# Antibody mutations at the surface of a Clostridiaceae DUF3006 protein

The starting antibody Fv covered two neighboring surfaces of a DUF3006 domain-containing protein from Clostridiaceae: a largely hydrophobic helical face near the C-terminus, and a patch of strands and loop bearing acidic side chains. All structures and binding effects described here were computed, not measured in the laboratory.

Target sequence: MKGVVDRIEGNMVVVVLDDEQVVEINIDDFEDKVKEGDVVFKRCLKWAVDYKETEKRKETVEKYLDLFEE

Starting design: VH: QVQLVQSGAEVKKPGSSVKVSCKASGGNSDLYDDSWVRQAPGQGLEWMGGIIPIDGTANYAQKFQGRVTITADESTSTAYMELSSLRSEDTAVYYCARGPALFWVLQFWGQGTLVTVSS VL: DIVMTQSPDSLAVSLGERATINCKSSQSLYYYLAELNSLAWYQQKPGQPPKLLIYWASKRASGVPDRFSGSGSGTDFTLTISSLQAEDVAVYYCQQFRLSPPTFGQGTKVEIK

Here is the predicted structure of the unmutated complex.
């Protein structure tokens, strides 16, 4: 299961999953240092950052933002 | 310029179905999402669902899940919304709308289709 | 679903005066990948479809006059018409597009005083 970090509130990391479920994950359950906008996925009992997918999704968002300028 | 032209007004009986079409001209259809929004007389706007061109997946508001079917025909640049088991409270103007993919911003709107459900 | 609440439900403003419409969301509309707030404003005149005025909280759509501006962030947003014209009489809707389903405010009717 994979999603994007929406916000971090203290020790609570709020993730919007790709199926749009919202989950709250304790920051201690991450293997990597996590920041808002990171793509994260569950690996066994911990969560990890997918850095390559994070960059890919940022590029995709930028592509579709350009359509508003018509 | 993107233009959206919808099929004409319909009068339906309770329990029946209606299928509204929306033909797009102009623009690149692969770059846009199509949405359906309705407005009951004197009421606000209500998103019913939409179709994502990247994977052809339709998404529905929970209220309409099971009654609404949204499809698209790329060869004719036409989207369709079918609402079944009609009730009198489904009387509304139904709009198609289109905006850049990934976002549910409704940049271009059809003229609207009045659907009247009465005995 | 994200609940969108507009205030006021209606307002009357003299020609040339400023009209201000507020919109509040039940949760933040900030989208980190775009670094923008996922909020739009629409104008609907009688007998017409809605027309997009503002997207990403503050960006004017093509052909929208300078007197329309959007502001705000997070959960609190504002549409301002700096000098109301006769053709601005309409119902105005805010709409979030942060999460599916996108949802609209209940609308604000703007009239000439």
């Amino acid at each position: 299961m994979k999603g994007v970090v929406d916000r971090i509130e203290g020790n609570m990391v709020v993730v919007v999953l790709d199926d749009e479920q919202v989950v709250e994950i304790n920051i201690d359950d991450f293997e990597d240092k996590v920041k808002e906008g990171d793509v994260v996925f569950k690996r066994c009992l911990k969560w990890a950052v997918d850095y390559k997918e994070t960059e890919k999704r940022k590029e995709t968002v930028e592509k579709y933002l350009d359509l508003f300028e018509e | 310029q993107v233009q959206l032209v919808q099929s004409g007004a319909e009068v339906k009986k309770p329990g029946s179905s209606v299928k509204v079409s929306c033909k797009a001209s102009g623009g690149n259809s692969d770059l846009y999402d199509d949405s359906w929004v309705r407005q009951a007389p004197g009421q606000g706007l209500e998103w019913m669902g939409g179709i994502i061109p990247i994977d052809g997946t339709a998404n529905y508001a929970q209220k309409f899940q099971g009654r609404v079917t949204i499809t698209a025909d790329e060869s004719t640049s036409t989207a369709y919304m079918e609402l079944s088991s009609l009730r009198s409270e489904d009387t509304a103007v139904y709009y198609c709308a289109r905006g850049p993919a990934l976002f549910w911003v409704l940049q271009f709107w059809g003229q609207g289709t009045l659907v009247t459900v009465s005995s | 679903d994200i609940v969108m609440t507009q205030s006021p439900d209606s307002l009357a403003v003299s020609l040339g005066e400023r009209a201000t419409i507020n919109c509040k969301s039940s949760q933040s509309l900030y989208y980190y990948l775009a670094e923008l707030n996922s909020l739009a404003w629409y104008q609907q005149k009688p007998g017409q479809p809605p027309k997009l005025l503002i997207y990403w909280a503050s960006k004017r759509a093509s052909g929208v006059p300078d007197r329309f501006s959007g502001s705000g962030s997070g959960t609190d947003f504002t549409l301002t018409i700096s000098s109301l014209q006769a053709e601005d009489v309409a119902v105005y809707y805010c709409q979030q597009f942060r999460l599916s389903p996108p949802t609209f405010g209940q609308g604000t009717k703007v009239e000439i005083k």

The prefixes H: and L: mark the antibody's heavy and light chains, each numbered sequentially, and unprefixed residues belong to the target. Each step was compared with the parent sequence, the best design up to that point.

## Step 1: L:Tyr31 to Thr and L:Leu33 to Val

In CDR-L1, L:Tyr31 lay against Val61, while L:Leu33 bridged Val4, Gly37, Arg57, Lys58 and Val61. Predicted binding was weaker after both were shortened. No reliable complex emerged, perhaps because valine could not span the gap between strand and helix.

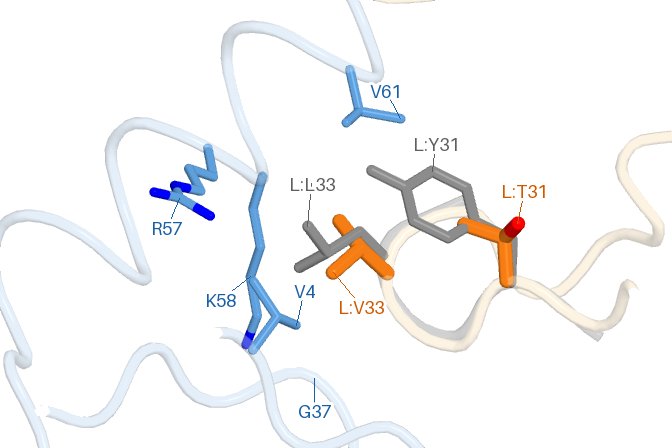
L:Leu33 to Val and L:Tyr31 to Thr near Val4, Arg57 and Val61, with old side chains gray, new ones orange and target residues blue. In every panel, a dashed line is a polar contact in that particular model; the discussion ignores those that don't recur across predictions.

## Step 2: L:Tyr30 to Arg and L:Tyr55 to Ile

L:Tyr30 of CDR-L1 grazed Asp6, and the framework residue L:Tyr55 rested on Phe68. These mutations were computed to be unfavorable. The binding geometry became uncertain, and losing tyrosine's fit against Phe68 was one possible cause.

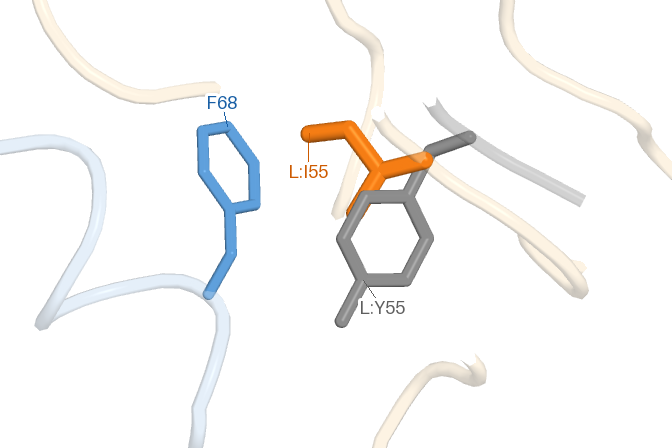
L:Tyr55 to Ile beside Phe68.

## Step 3: H:Phe103 to Leu and L:Arg98 to His

H:Phe103 of CDR-H3 contacted Tyr64, Leu65 and Phe68, and L:Arg98 of CDR-L3 formed a salt bridge with Asp6. The pair was predicted to weaken binding, and the antibody could not be placed reliably. Either mutation could have contributed, since leucine offers less hydrophobic surface and histidine is shorter than arginine and mostly uncharged.

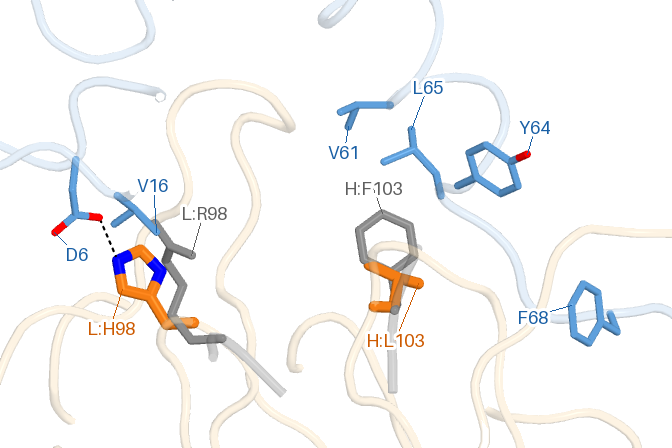
H:Phe103 to Leu and L:Arg98 to His, with Asp6, Tyr64, Leu65 and Phe68.

## Step 4: H:Leu31 to Tyr and H:Pro100 to Ile

H:Leu31 of CDR-H1 touched Leu67, and H:Pro100 of CDR-H3 touched Leu67 and Phe68. Predicted binding was essentially unchanged, so the parent sequence stayed. The tyrosine reached Tyr64 and hydrogen-bonded to Lys63, and the isoleucine kept proline's partners. H:Ala101 lost Tyr64, which may have offset the gains.

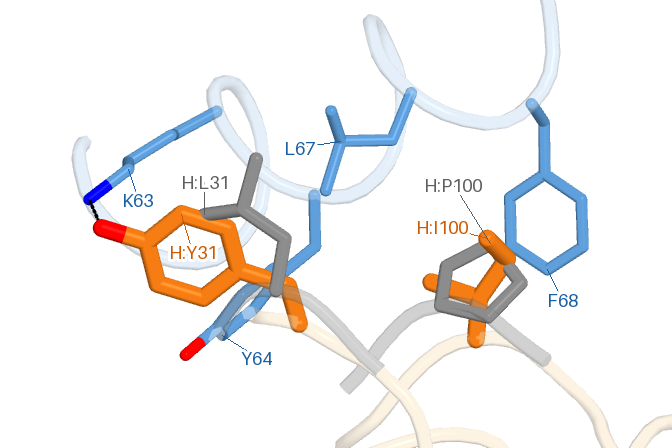
H:Leu31 to Tyr and H:Pro100 to Ile, with Lys63, Tyr64, Leu67 and Phe68.

## Step 5: H:Phe103 to Pro and L:Tyr30 to Trp

H:Phe103 sat against the hydrophobic helical face, whereas L:Tyr30 only brushed Asp6. The combination was computed to be unfavorable and yielded no dependable complex. As in step 3, removing the H:Phe103 ring was a plausible cause, although neither step isolated it.

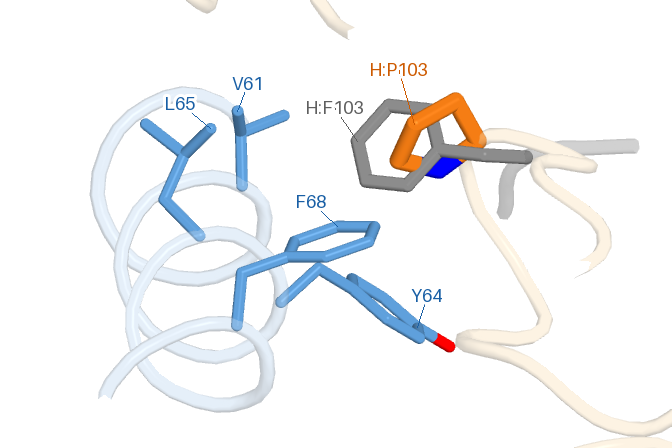
H:Phe103 to Pro near Val61, Tyr64, Leu65 and Phe68.

## Step 6: H:Ala101 to Gly and L:Tyr32 to His

H:Ala101 of CDR-H3 contacted Tyr64, while L:Tyr32 of CDR-L1 lay against Glu36 and Gly37 and hydrogen-bonded to Glu36. Predicted binding was stronger, and both mutations were carried forward. Glycine made only marginal contact with Tyr64. Histidine kept both neighbors but hydrogen-bonded to the Asp6 backbone instead, suggesting that a compact polar ring suited this site.

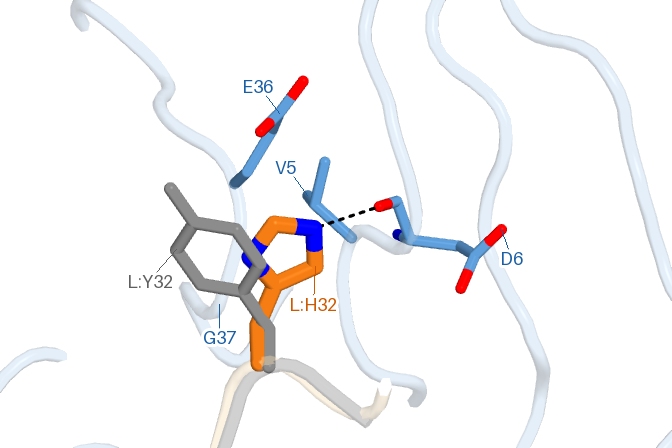
L:Tyr32 to His among Asp6, Glu36 and Gly37.

## Step 7: H:Asp33 to Ser and L:Ser100 to Thr

H:Asp33 of CDR-H1 had no persistent target contact, and L:Ser100 of CDR-L3 made a backbone hydrogen bond to Glu20. The mutations were predicted to strengthen binding and joined the parent sequence. Threonine kept that bond and added another to Glu20, possibly because its methyl group helped orient the hydroxyl. The new serine stayed clear of the target, though removing a charge may also have mattered.

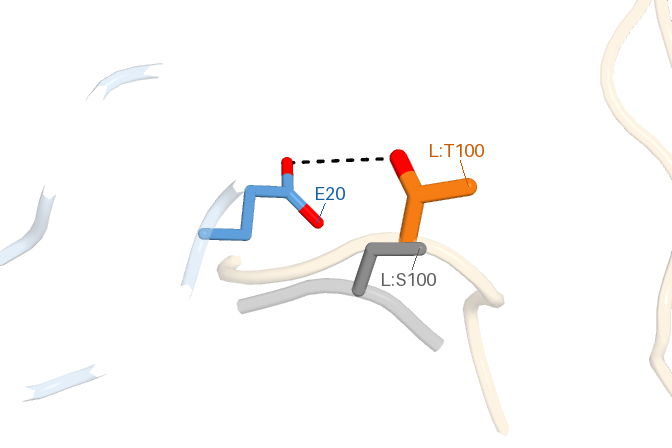
L:Ser100 to Thr beside Glu20.

## Step 8: L:Asn37 to His and L:Trp56 to Ala

L:Asn37 of CDR-L1 lacked a stable target contact, while L:Trp56 of CDR-L2 leaned on Leu65 and Phe68. This pair was computed to be favorable and was retained. Neither new residue engaged the target, but H:Gln107 now met Phe68 and hydrogen-bonded to its backbone, and L:Ala34 replaced L:Tyr31 against Val61. Removing the bulky indole may have let the helix settle differently.

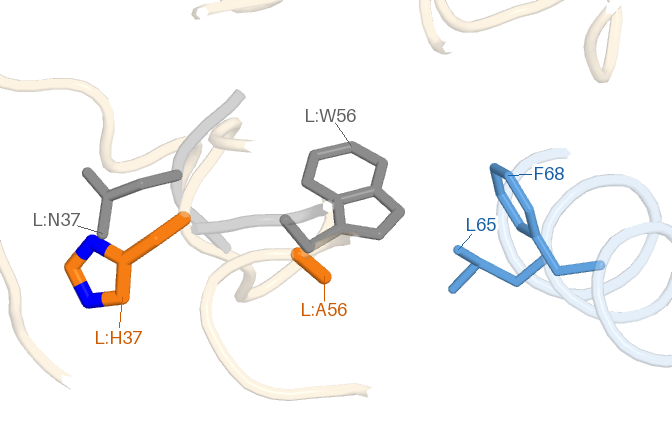
L:Trp56 to Ala and L:Asn37 to His, with Leu65 and Phe68.

## Step 9: L:Leu33 to Phe and L:Tyr55 to Glu

L:Leu33 was nested among Val4, Gly37, Arg57 and Lys58, and L:Tyr55 still adjoined Phe68. Predicted binding was much weaker, with no trustworthy arrangement of the complex. The larger ring may have crowded its site, and a carboxylate was probably a poor neighbor for Phe68.

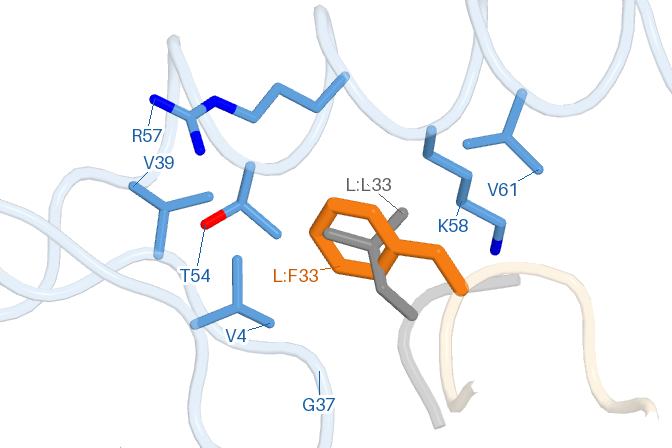
L:Leu33 to Phe among Val4, Gly37, Arg57 and Lys58.

## Step 10: L:Leu33 to Phe and L:Tyr55 to Trp

The same leucine between strand and helix was mutated, this time with an aromatic replacement for the tyrosine on Phe68. The result was computed to be strongly unfavorable. Phenylalanine additionally reached Val61 and tryptophan reached Leu65, but L:Ala34 lost Val61, L:Leu52 lost Phe68, and the H:Gln107 hydrogen bond disappeared. The extra bulk appeared to displace neighboring contacts.

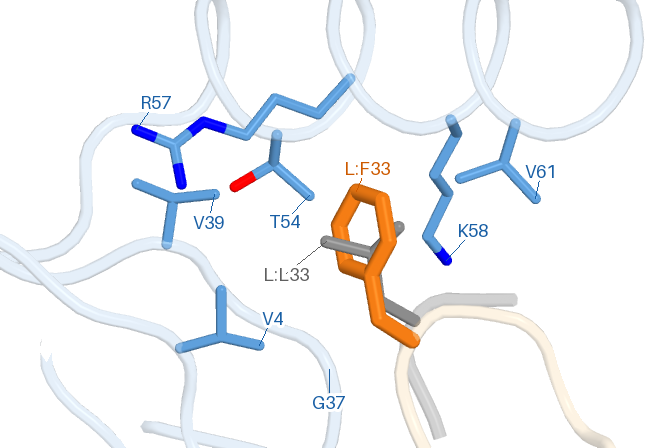
L:Leu33 to Phe, with Val4, Arg57, Lys58 and Val61.

## Step 11: H:Leu102 to Asn and L:Tyr31 to Asn

H:Leu102 of CDR-H3 contacted Thr60, Val61 and Tyr64, while L:Tyr31 by now only skimmed Val4. These mutations were predicted to strengthen binding, and both were kept. H:Asn102 scarcely met Tyr64, and L:Asn31 had no lasting contact. H:Phe103 exchanged Phe68 for Val61, and the H:Gln107 hydrogen bond moved to the Leu67 backbone. Repacking may have helped, but the contacts did not clearly explain the gain.

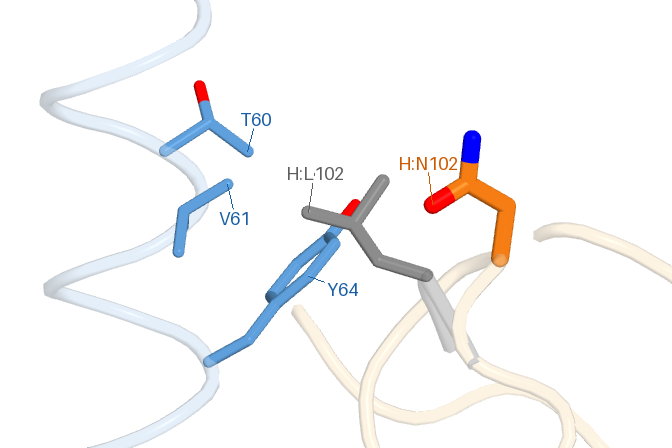
H:Leu102 to Asn near Thr60, Val61 and Tyr64.

## Step 12: L:His32 to Lys and L:Leu33 to Val

In the parent sequence, L:His32 rested on Glu36, and L:Leu33 retained Val4, Gly37, Arg57 and Lys58. Predicted binding became far weaker. Lysine left Glu36 and hydrogen-bonded to the Asp6 backbone without forming a salt bridge, while valine lost Lys58. As in step 1, valine may have filled the site poorly.

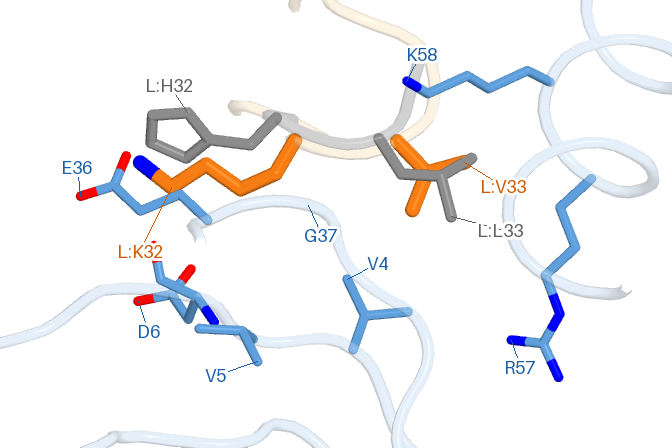
L:Leu33 to Val and L:His32 to Lys, with Val4, Asp6, Glu36 and Lys58.

## Step 13: H:Leu106 to Ser and L:Pro102 to Ala

Neither H:Leu106 of CDR-H3 nor L:Pro102 of CDR-L3 consistently touched the target. The pair was computed to be roughly neutral and was not adopted. Both replacements also stayed off the target, although H:Phe103 regained Phe68 and L:Thr100 gained packing against Glu20.

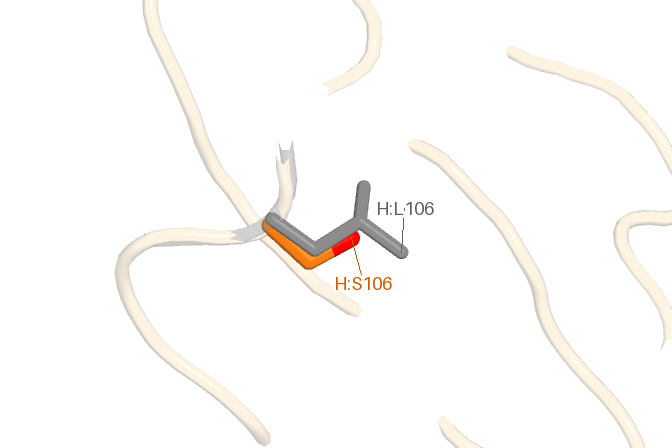
H:Leu106 to Ser, with no target residue close enough to draw.

## Step 14: H:Ala58 to Thr and L:Pro102 to Ala

H:Ala58 of CDR-H2, like L:Pro102, lay outside the contact surface. Predicted binding stayed about the same, and the parent sequence was kept. L:Thr100 again packed against Glu20, but neither new side chain engaged the target, which probably explained the lack of effect.

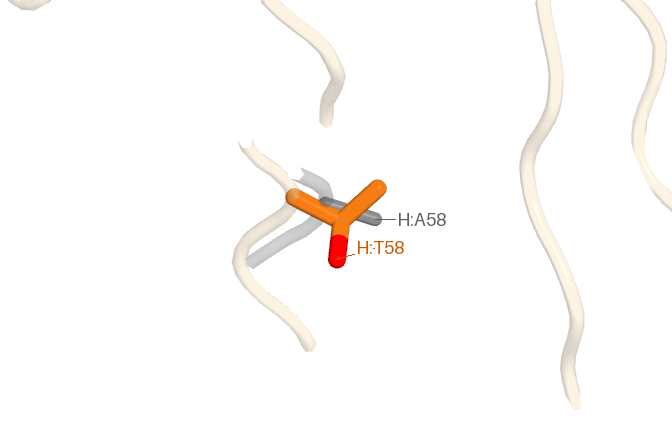
H:Ala58 to Thr, with no target residue within drawing range.

## Step 15: L:Leu33 to Ile and L:Tyr55 to Thr

L:Leu33 again occupied the site beside Val4 and Gly37, and L:Tyr55 flanked Phe68. The mutations were predicted to weaken binding greatly. Isoleucine traded Gly37 for Val61, and threonine still touched Phe68, but L:Leu52 no longer did. A new salt bridge between L:Lys59 and Glu69 did not compensate, suggesting that side-chain shape mattered more here than an added charge pair.

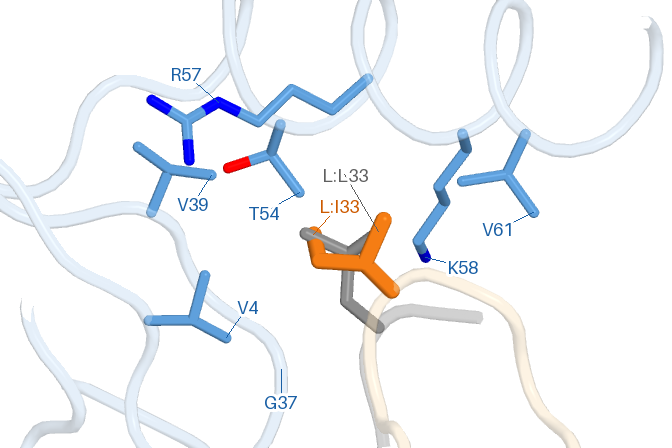
L:Leu33 to Ile among Val4, Gly37, Lys58 and Val61.

## The final design and the target's preferences

The best design arose in step 11 and combined the mutations of steps 6, 7, 8 and 11. Its interface was modelled with confidence, and its predicted binding was much stronger than that of the starting design.

Final design: VH: QVQLVQSGAEVKKPGSSVKVSCKASGGNSDLYSDSWVRQAPGQGLEWMGGIIPIDGTANYAQKFQGRVTITADESTSTAYMELSSLRSEDTAVYYCARGPGNFWVLQFWGQGTLVTVSS VL: DIVMTQSPDSLAVSLGERATINCKSSQSLYNHLAELHSLAWYQQKPGQPPKLLIYAASKRASGVPDRFSGSGSGTDFTLTISSLQAEDVAVYYCQQFRLTPPTFGQGTKVEIK

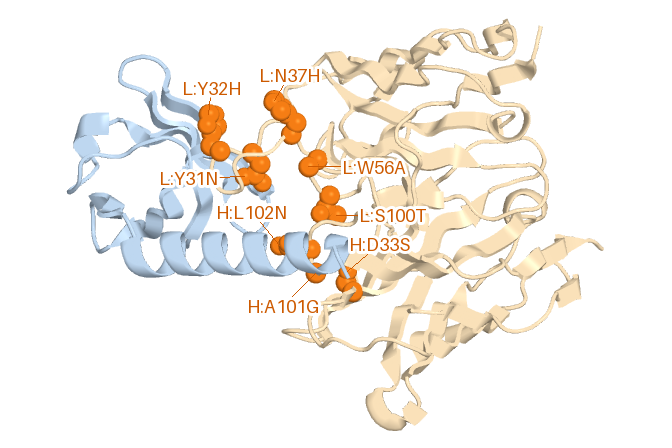
The final complex, with the target pale blue, the binder pale orange and side chains differing from the start as orange spheres.

On the helical face, the predictions favored hydrophobic cover: aromatic H:Phe103 against Val61, Tyr64 and Leu65; H:Leu31 and H:Pro100 on Tyr64 and Leu67; and L:Tyr55, L:Leu52 and H:Val105 around Phe68. H:Gln107 added a hydrogen bond to the Leu67 backbone. Between strand and helix, they favored L:Leu33 over smaller, larger or β-branched residues. On the acidic patch, they favored L:Arg98 paired with Asp6, compact L:His32 beside Glu36, and hydroxyl-bearing L:Thr100 at Glu20.

Because mutations came in pairs, these single-position preferences remained inferences. More contact was not always better, as the favored pairs included smaller residues in place of L:Trp56 and H:Leu102. The predictions argued most consistently against replacing L:Leu33, L:Tyr55 or H:Phe103, since every pair that altered any of them was computed to be unfavorable.